# Nanobody design against a polymerase beta nucleotidyltransferase domain-containing protein

Target sequence: MHLSEECKKKIVDFLREKFKPKFIYLFGSFAKGEGREDSDIDLAIYTDEVIGPYDLFLAANLLSFEVKRDVQIVHLKDTTTVFAAQIVGTREVLYCEDEQQMAYYNIRALKDYAKLNEERKMILDAIERDGKIYG

Starting nanobody, numbered sequentially along the chain rather than by an antibody scheme: EVQLVESGGGLVQPGGSLRLSCTASGMFSSLDAMGWYRQAPGNQRELAATIPIGPPTLYADSVKGRFTISRDKNTVYLQMNSLKPEDTAVYYCHLKQYRYKNMPFKYWGQGTQVTVSS

Predicted structure:
Amino acid sequence: MHLSEECKKKIVDFLREKFKPKFIYLFGSFAKGEGREDSDIDLAIYTDEVIGPYDLFLAANLLSFEVKRDVQIVHLKDTTTVFAAQIVGTREVLYCEDEQQMAYYNIRALKDYAKLNEERKMILDAIERDGKIYG
Amino acid sequence: EVQLVESGGGLVQPGGSLRLSCTASGMFSSLDAMGWYRQAPGNQRELAATIPIGPPTLYADSVKGRFTISRDKNTVYLQMNSLKPEDTAVYYCHLKQYRYKNMPFKYWGQGTQVTVSS
Repeated sequence: MHLSEECKKKIVDFLREKFKPKFIYLFGSFAKGEGREDSDIDLAIYTDEVIGPYDLFLAANLLSFEVKRDVQIVHLKDTTTVFAAQIVGTREVLYCEDEQQMAYYNIRALKDYAKLNEERKMILDAIERDGKIYG
Repeated sequence: EVQLVESGGGLVQPGGSLRLSCTASGMFSSLDAMGWYRQAPGNQRELAATIPIGPPTLYADSVKGRFTISRDKNTVYLQMNSLKPEDTAVYYCHLKQYRYKNMPFKYWGQGTQVTVSS
């Protein structure tokens, strides 16, 4: 199932008020149309505001009561390379006020992931060569 | 691995009280939230109360004023007063633990039954 437009509006209004995001992504099961009655709402925001890591955690708790589902919120500036690529690759854009910055972020995330995969392959190939020695 | 152990459920008459407790083993975190979800038969699981490190403590509208969540280190308590038949549910302890640059870790207890009937 998908999130309702009413639910999406509540999410966007809440996050815009608290964090002034440049853009907001929905990802995970609801973004894929595979949400269930017990599925979480997984959100990612991008903002130039200075945000403490706990601020999003607390905001997710508040938003969970508003939308009556468990909510997780991550900052797109503060994700691992693999996680950022997963978010970008499965995203639904809920809000965007800066298309150029969003495009730049998406491109950078996918390029970093491609570079990581290239480096990981070289390391795994080296381990496989050395591992043949152990028998 | 974190494990959550609940206790304190039972059968109580309308207007009565119960106190739930839940202890998390093998954890200390400066950034987490513990809480209680509940699930009545045939219904979705709903968040009843949560207490993060620091304010605010949060309650569902349906329990506000009747339930009080409190915490001592890795143990969370739910004091349930003025219980009503609609509070009948399995109550699950929940821990959401902040994780650097990733989704939080989430843990669930096995659940404890609370039954409110005359």

All structures and binding outcomes here are computed predictions, and none was checked by experiment.

## 1. L31E

The CDR1 swap L31E was predicted to be neutral. The binder's leucine had rested against the target's helical Y54, whereas the glutamate hydrogen-bonded to it through the backbone. Elsewhere, the binder's I53, Y100 and M103 gained contact with the target's Y54, P53 and V74, respectively. These additions may have offset the lost hydrophobic contact. The starting design remained the template.

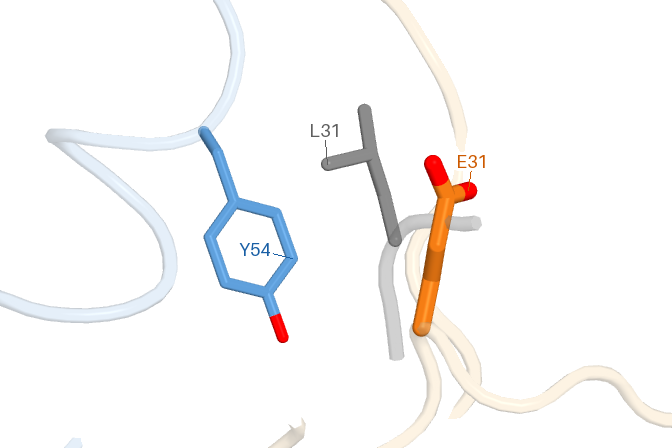
L31E beside the target's Y54, with the old side chain in gray, the new one in orange and target residues in blue. Only one of the repeated predictions is pictured each time, with dashes for its possible hydrogen bonds; the discussion ignores those that don't recur across predictions.

## 2. N102G

N102G, in CDR3, left predicted binding about the same. The asparagine had leaned on the target's F83, while glycine only grazed F83 and V74. A polar amide makes a modest partner for a phenyl ring, so there was probably little to lose. The swap was not kept.

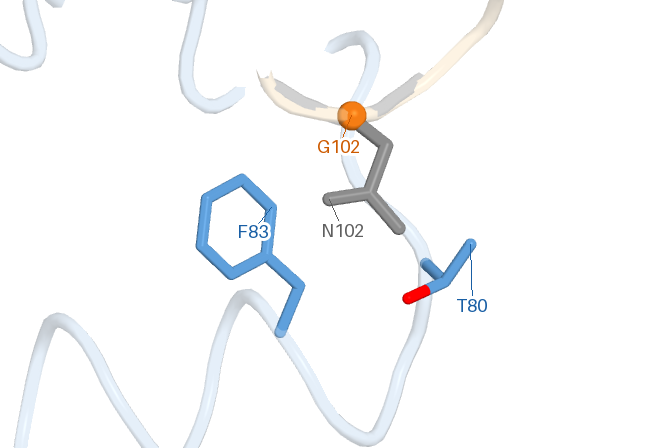
N102G with the target's T80 and F83.

## 3. K101A

K101A, also in CDR3, was expected neither to help nor to hurt. The lysine had lain along the target's loop residues D78 and T79 and shared a backbone hydrogen bond with T80. Alanine retained only the T79 contact, which suggested that the long, charged side chain was dispensable. The template did not change.

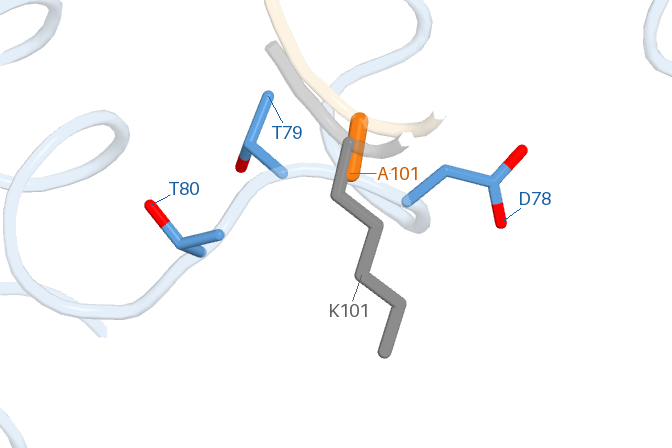
K101A with the target's D78, T79 and T80.

## 4. L31I and P104G

Together, L31I in CDR1 and P104G in CDR3 made no clear difference to predicted binding. Isoleucine kept the leucine's contact with the target's Y54 and also reached F57. Glycine gave up the proline's packing against the target's F57 and Q72, but formed a backbone hydrogen bond to Q72. A gain at one site could have masked a loss at the other. Neither swap was carried forward.

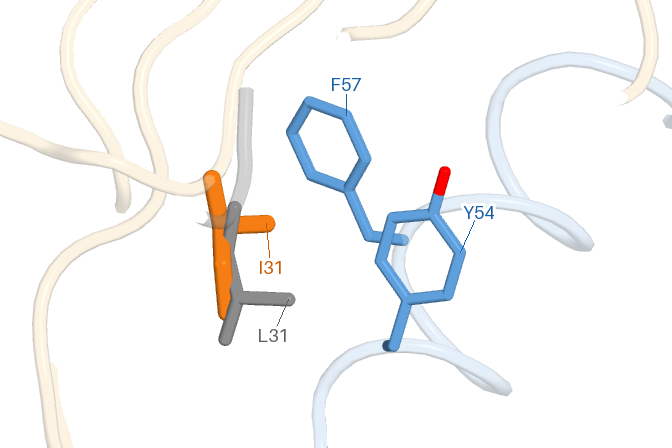
L31I with the target's Y54 and F57.

## 5. A33S

The CDR1 swap A33S was predicted to be neutral. Like alanine, serine sat against the target's F57, and its hydroxyl allowed a new hydrogen bond to N61 on the same helix. The binder's Y37 and H94 also gained interactions with the target's D70. Hydrogen bonds that replace bonds to water often yield little, which may be why these brought no benefit. The template stayed as it was.

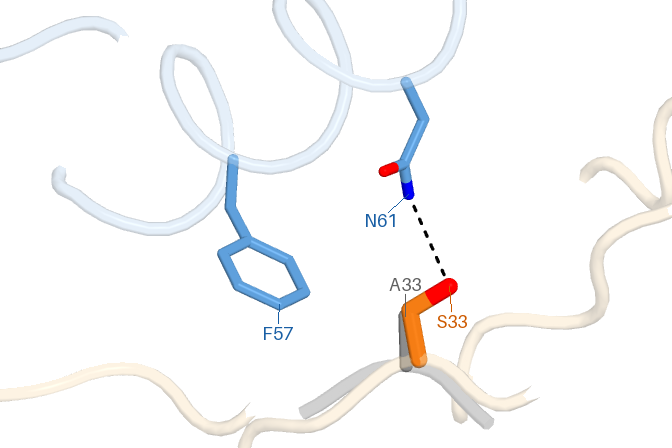
A33S with the target's F57 and N61.

## 6. L58W and K96R

Combining L58W in CDR2 with K96R in CDR3 gave a poorer predicted binder, and the pair was dropped. In the template, the binder's L58 had nestled against the target's N61, L62 and F65. The binder's K96 had touched the target's F57, hydrogen-bonded to N61 and the V71 backbone, and formed a salt bridge with D70.

The variant could not be placed reliably on the target, so its contacts were unknown. Either larger side chain might have crowded its site, and this step could not separate them.

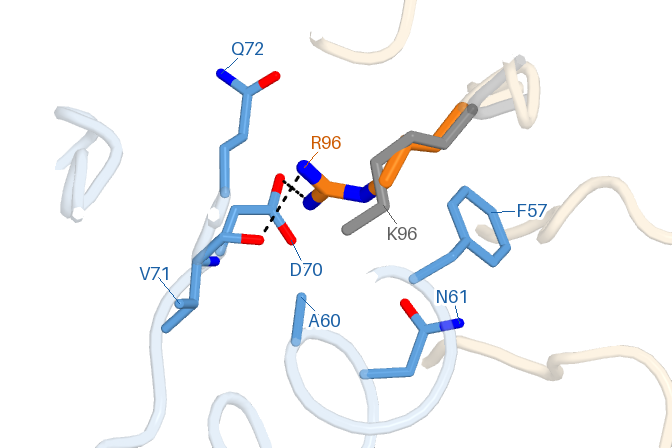
K96R with the target's F57, A60, N61, D70, V71 and Q72.

## 7. Y59V

With Y59V in CDR2, the design was neither a better nor a poorer predicted binder. Both tyrosine and valine only brushed the target's F65, consistent with a peripheral position. The binder's T50 traded the target's F65 for N61, while its Y37 gained contact with the target's D70 and its Q44 bonded to the target's K68 backbone. The swap was set aside.

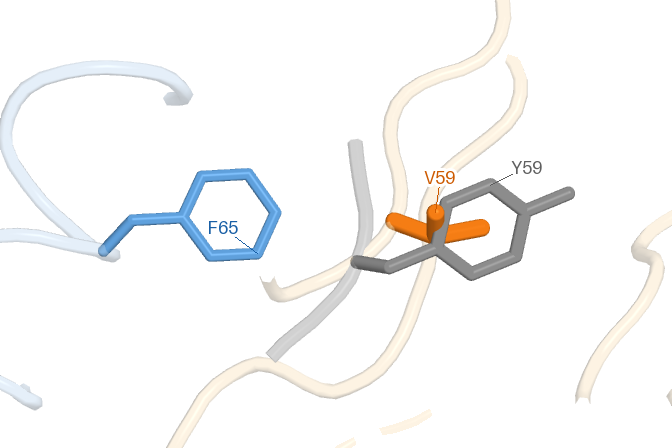
Y59V with the target's F65.

## 8. I53T and K101A

Pairing I53T in CDR2 with K101A in CDR3 was predicted to be beneficial, and this design became the template. The binder's I53 had made a backbone hydrogen bond to the target's Y54, but threonine held no consistent contact. A101 again kept the target's T79 while losing D78 and T80, and the binder's H94 gained a hydrogen bond to the target's D70.

Because K101A alone had been neutral in step 3, the improvement appeared to require I53T, by itself or in concert with the alanine. The contacts did not reveal why.

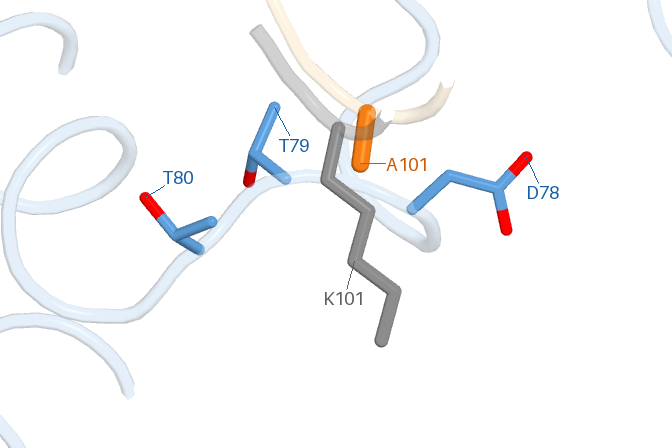
K101A with the target's D78, T79 and T80.

## 9. M103G

M103G, in CDR3, was expected to hurt binding severely. The methionine had reached the target's F27, D42, Q72 and F83, bridging a loop, strands and a helix. Glycine made only glancing contact with V74 and F83. A long, flexible, nonpolar side chain suits a site lined with phenylalanines, and removing it probably left that site unfilled. A backbone hydrogen bond between the binder's A101 and the target's T80 did not compensate, and methionine stayed.

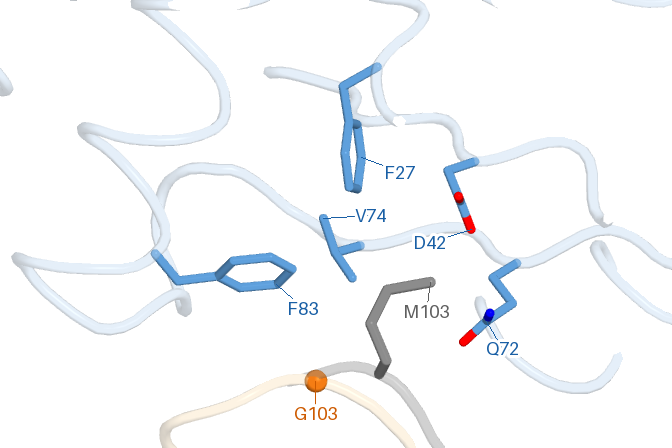
M103G with the target's F27, D42, Q72, V74 and F83.

## 10. D32S and L58P

D32S in CDR1 and L58P in CDR2 were jointly predicted to be neutral. The aspartate had only skimmed the target's F57, whereas serine made a backbone hydrogen bond to Y54. Proline preserved the leucine's contacts with the target's L62 and F65 but lost N61. The two changes could have been individually harmless or could have cancelled out. The template from step 8 stood.

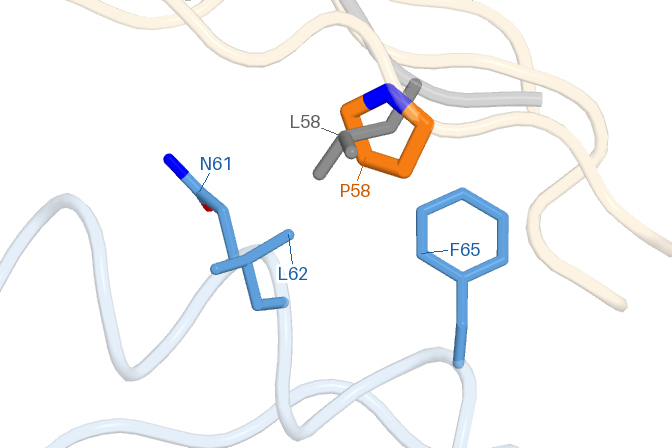
L58P with the target's N61, L62 and F65.

## 11. K96Y

The CDR3 swap K96Y produced a poorer predicted binder and was discarded. Tyrosine still touched the target's F57, but lost the lysine's salt bridge to D70 and its hydrogen bonds to N61 and the V71 backbone. The binder's P52 also parted from the target's L58, and the binder's Y98 from the target's F57. A neutral ring apparently could not replace a slender, positively charged side chain among these polar groups.

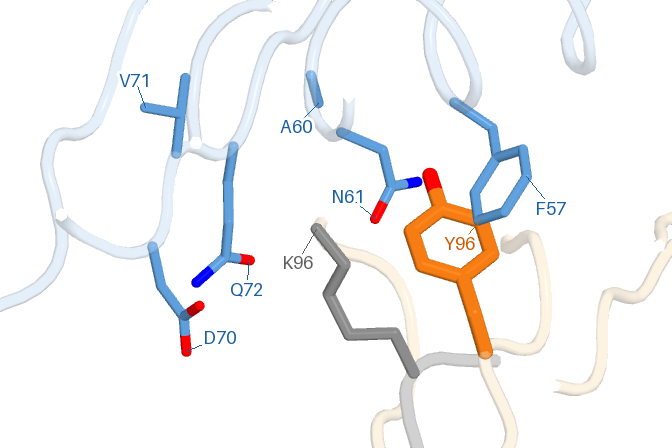
K96Y with the target's F57, A60, N61, D70, V71 and Q72.

## 12. D32S

On its own, D32S was expected to help, and it joined the template. The aspartate's faint contact with the target's F57 again gave way to a backbone hydrogen bond to Y54, and the binder's Y100 settled against the target's P53. A small, uncharged residue may have let CDR1 sit more comfortably beside this aromatic surface. Since step 10 began from the same template, L58P seemed to have cancelled the benefit there.

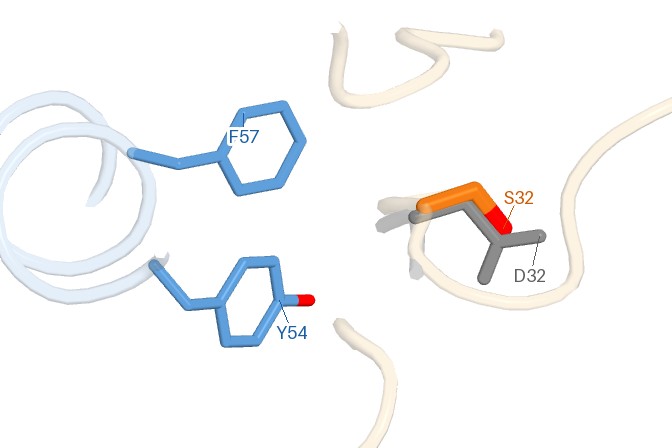
D32S with the target's Y54 and F57.

## 13. P104K

P104K, in CDR3, was predicted to be strongly deleterious. Proline had fitted against the target's F57 and Q72. Lysine kept Q72 and formed a salt bridge with D40, but left F57, and the binder shifted. Its L31 and G54 found new contacts with the target's P53 and Y54, respectively, while its Y98 lost both of those residues and its Y100 lost P53.

Glycine had been tolerated here alongside L31I, so the likelier problem was lysine's length or charge rather than the loss of proline alone. The template kept P104.

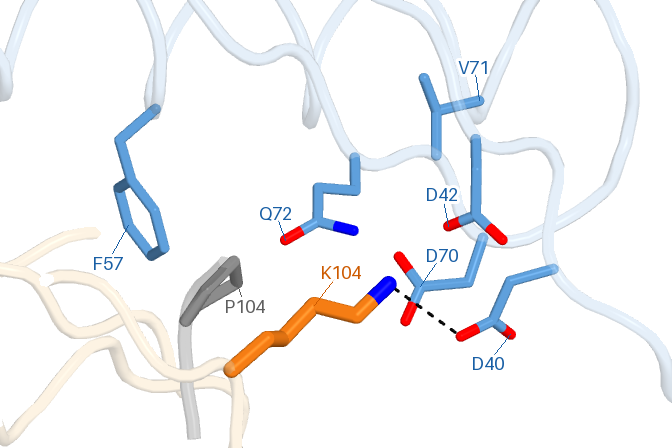
P104K with the target's D40, D42, F57, D70, V71 and Q72.

## 14. L31V

L31V, in CDR1, was expected to hurt and was not adopted. Valine touched the target's Y54, as leucine had, and added F57. However, the binder's P52 lost the target's L58, and the binder's Y100 lost the target's P53. The binder's T53 also lost a backbone hydrogen bond to the target's Y54 that was present in this template.

The shorter side chain may have unsettled neighboring loops. Glutamate and, in a pair, isoleucine had been tolerated on the starting design, so this did not imply a strict need for leucine.

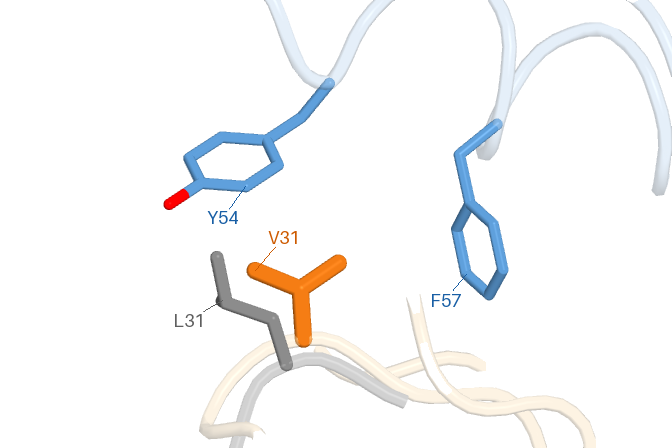
L31V with the target's Y54 and F57.

## 15. T53S

Making T53S in CDR2 yielded a poorer predicted binder. Both residues made the same backbone hydrogen bond to the target's Y54, so the differences lay elsewhere. The binder's Y98 and Y100 lost the target's Y54 and P53, respectively, and its A101 moved from the target's D78 to T79 and T80. Threonine's methyl group may have helped shape the loops, although the local contacts offered no explanation. Threonine was retained.

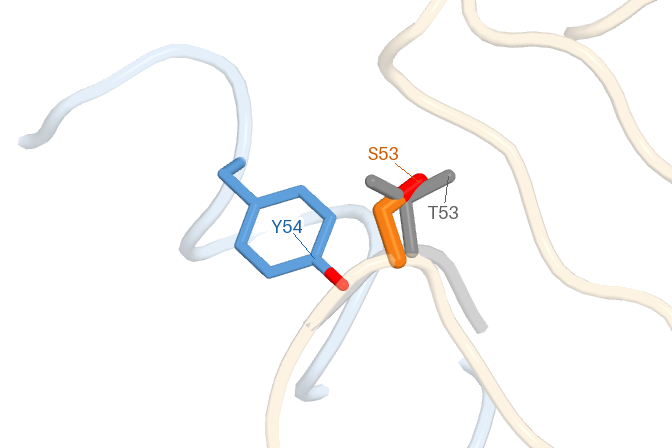
T53S with the target's Y54.

## 16. M103P

The CDR3 swap M103P was predicted to be highly deleterious, and the template was left alone. Of methionine's partners on the target, proline kept F83 and lost F27, D42 and Q72. The binder's N102 came away from the target's F83 and its Y100 from the target's P53, while its A101 exchanged the target's D78 for T79. Flexible glycine and rigid proline had both fared badly, pointing to lost side-chain reach as the common cause.

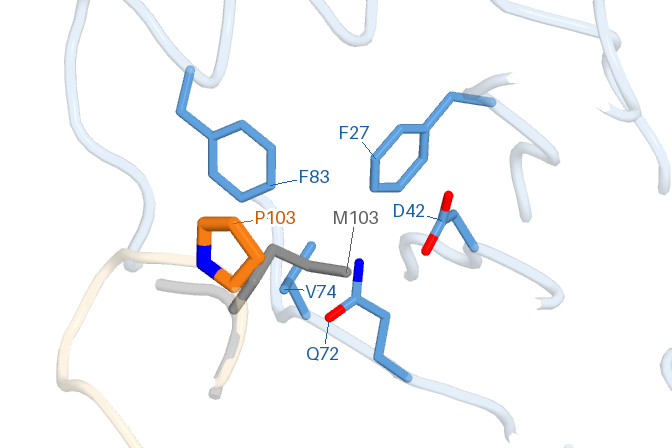
M103P with the target's F27, D42, Q72, V74 and F83.

## 17. A33R

A33R, in CDR1, gave a better predicted binder and became the template. Alanine had rested on the target's F57. Arginine instead hydrogen-bonded to N61 and lay against D70, forming a salt bridge with it. Its length and charge plausibly suited this acidic loop residue.

The binder also changed position. Its L31 reached the target's F57, and its framework residues Y37 and R45 engaged the target's D38. In exchange, its L47 and T50 left the target's F65, and its P52 left the target's L58. The gain may therefore have reflected the whole rearrangement.

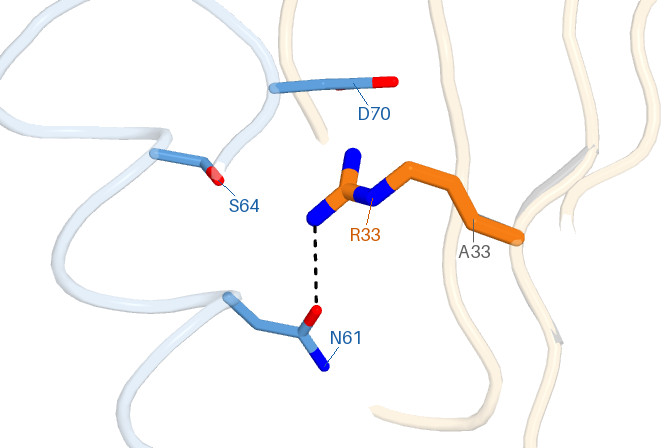
A33R with the target's N61, S64 and D70, the old binder laid onto the new pose.

## 18. R33S

R33S was expected to hurt substantially, and arginine stayed. Serine kept the hydrogen bond to the target's N61 and touched F57, but lost D70. The pose shifted back toward the earlier arrangement: the binder's L47 and T50 returned to the target's F65, and its S32 bonded to the target's Y54. Meanwhile, the binder's L31, Y37 and Q44 lost interactions with the target's F57, D38 and E37, respectively.

As in step 5, bonding to N61 did not seem sufficient. Reaching D70 was the likelier source of arginine's advantage.

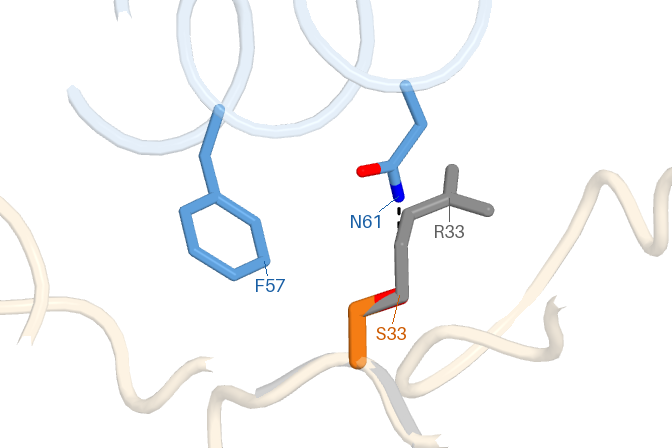
R33S with the target's F57 and N61, the old binder laid onto the new pose.

## The final design

The best design was the one from step 17, carrying D32S, A33R, I53T and K101A. It was a far better predicted binder than the start, and its interface was modelled with confidence.

Final sequence: EVQLVESGGGLVQPGGSLRLSCTASGMFSSLSRMGWYRQAPGNQRELAATIPTGPPTLYADSVKGRFTISRDKNTVYLQMNSLKPEDTAVYYCHLKQYRYANMPFKYWGQGTQVTVSS

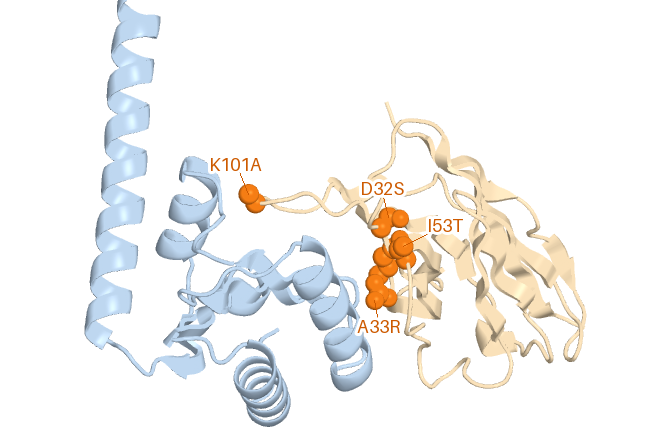
The whole final complex, with the target in pale blue, the binder in pale orange and the side chains that differ from the start as orange spheres.

## What this target wants from a binder

The predictions favored positive charge facing the target's acidic loops. In the final model, the binder's R33 paired with the target's D70, its K96 and K106 with the target's D40, and its R45 with the target's D38. Of these, swaps tested and supported arginine at 33 and, in the earlier pose, lysine at 96. Placement mattered, since lysine at binder position 104 formed a salt bridge yet was predicted to do great harm.

They also favored a long, nonpolar side chain at binder position 103, where methionine met the target's F27, Q72 and F83. The helical surface around the target's Y54 and F57 was best served by the binder's L31, P52, T53 and Y98, with a small, neutral serine at 32. Binder positions 59, 101 and 102 tolerated smaller residues on the starting design.

The swaps to avoid, by these predictions, were glycine or proline at 103, lysine at 104, serine in place of R33 or T53, tyrosine at 96, valine at 31, and L58W combined with K96R. Several of these made new contacts while losing others elsewhere, so the models favored side chains that suited the whole interface over any single added bond.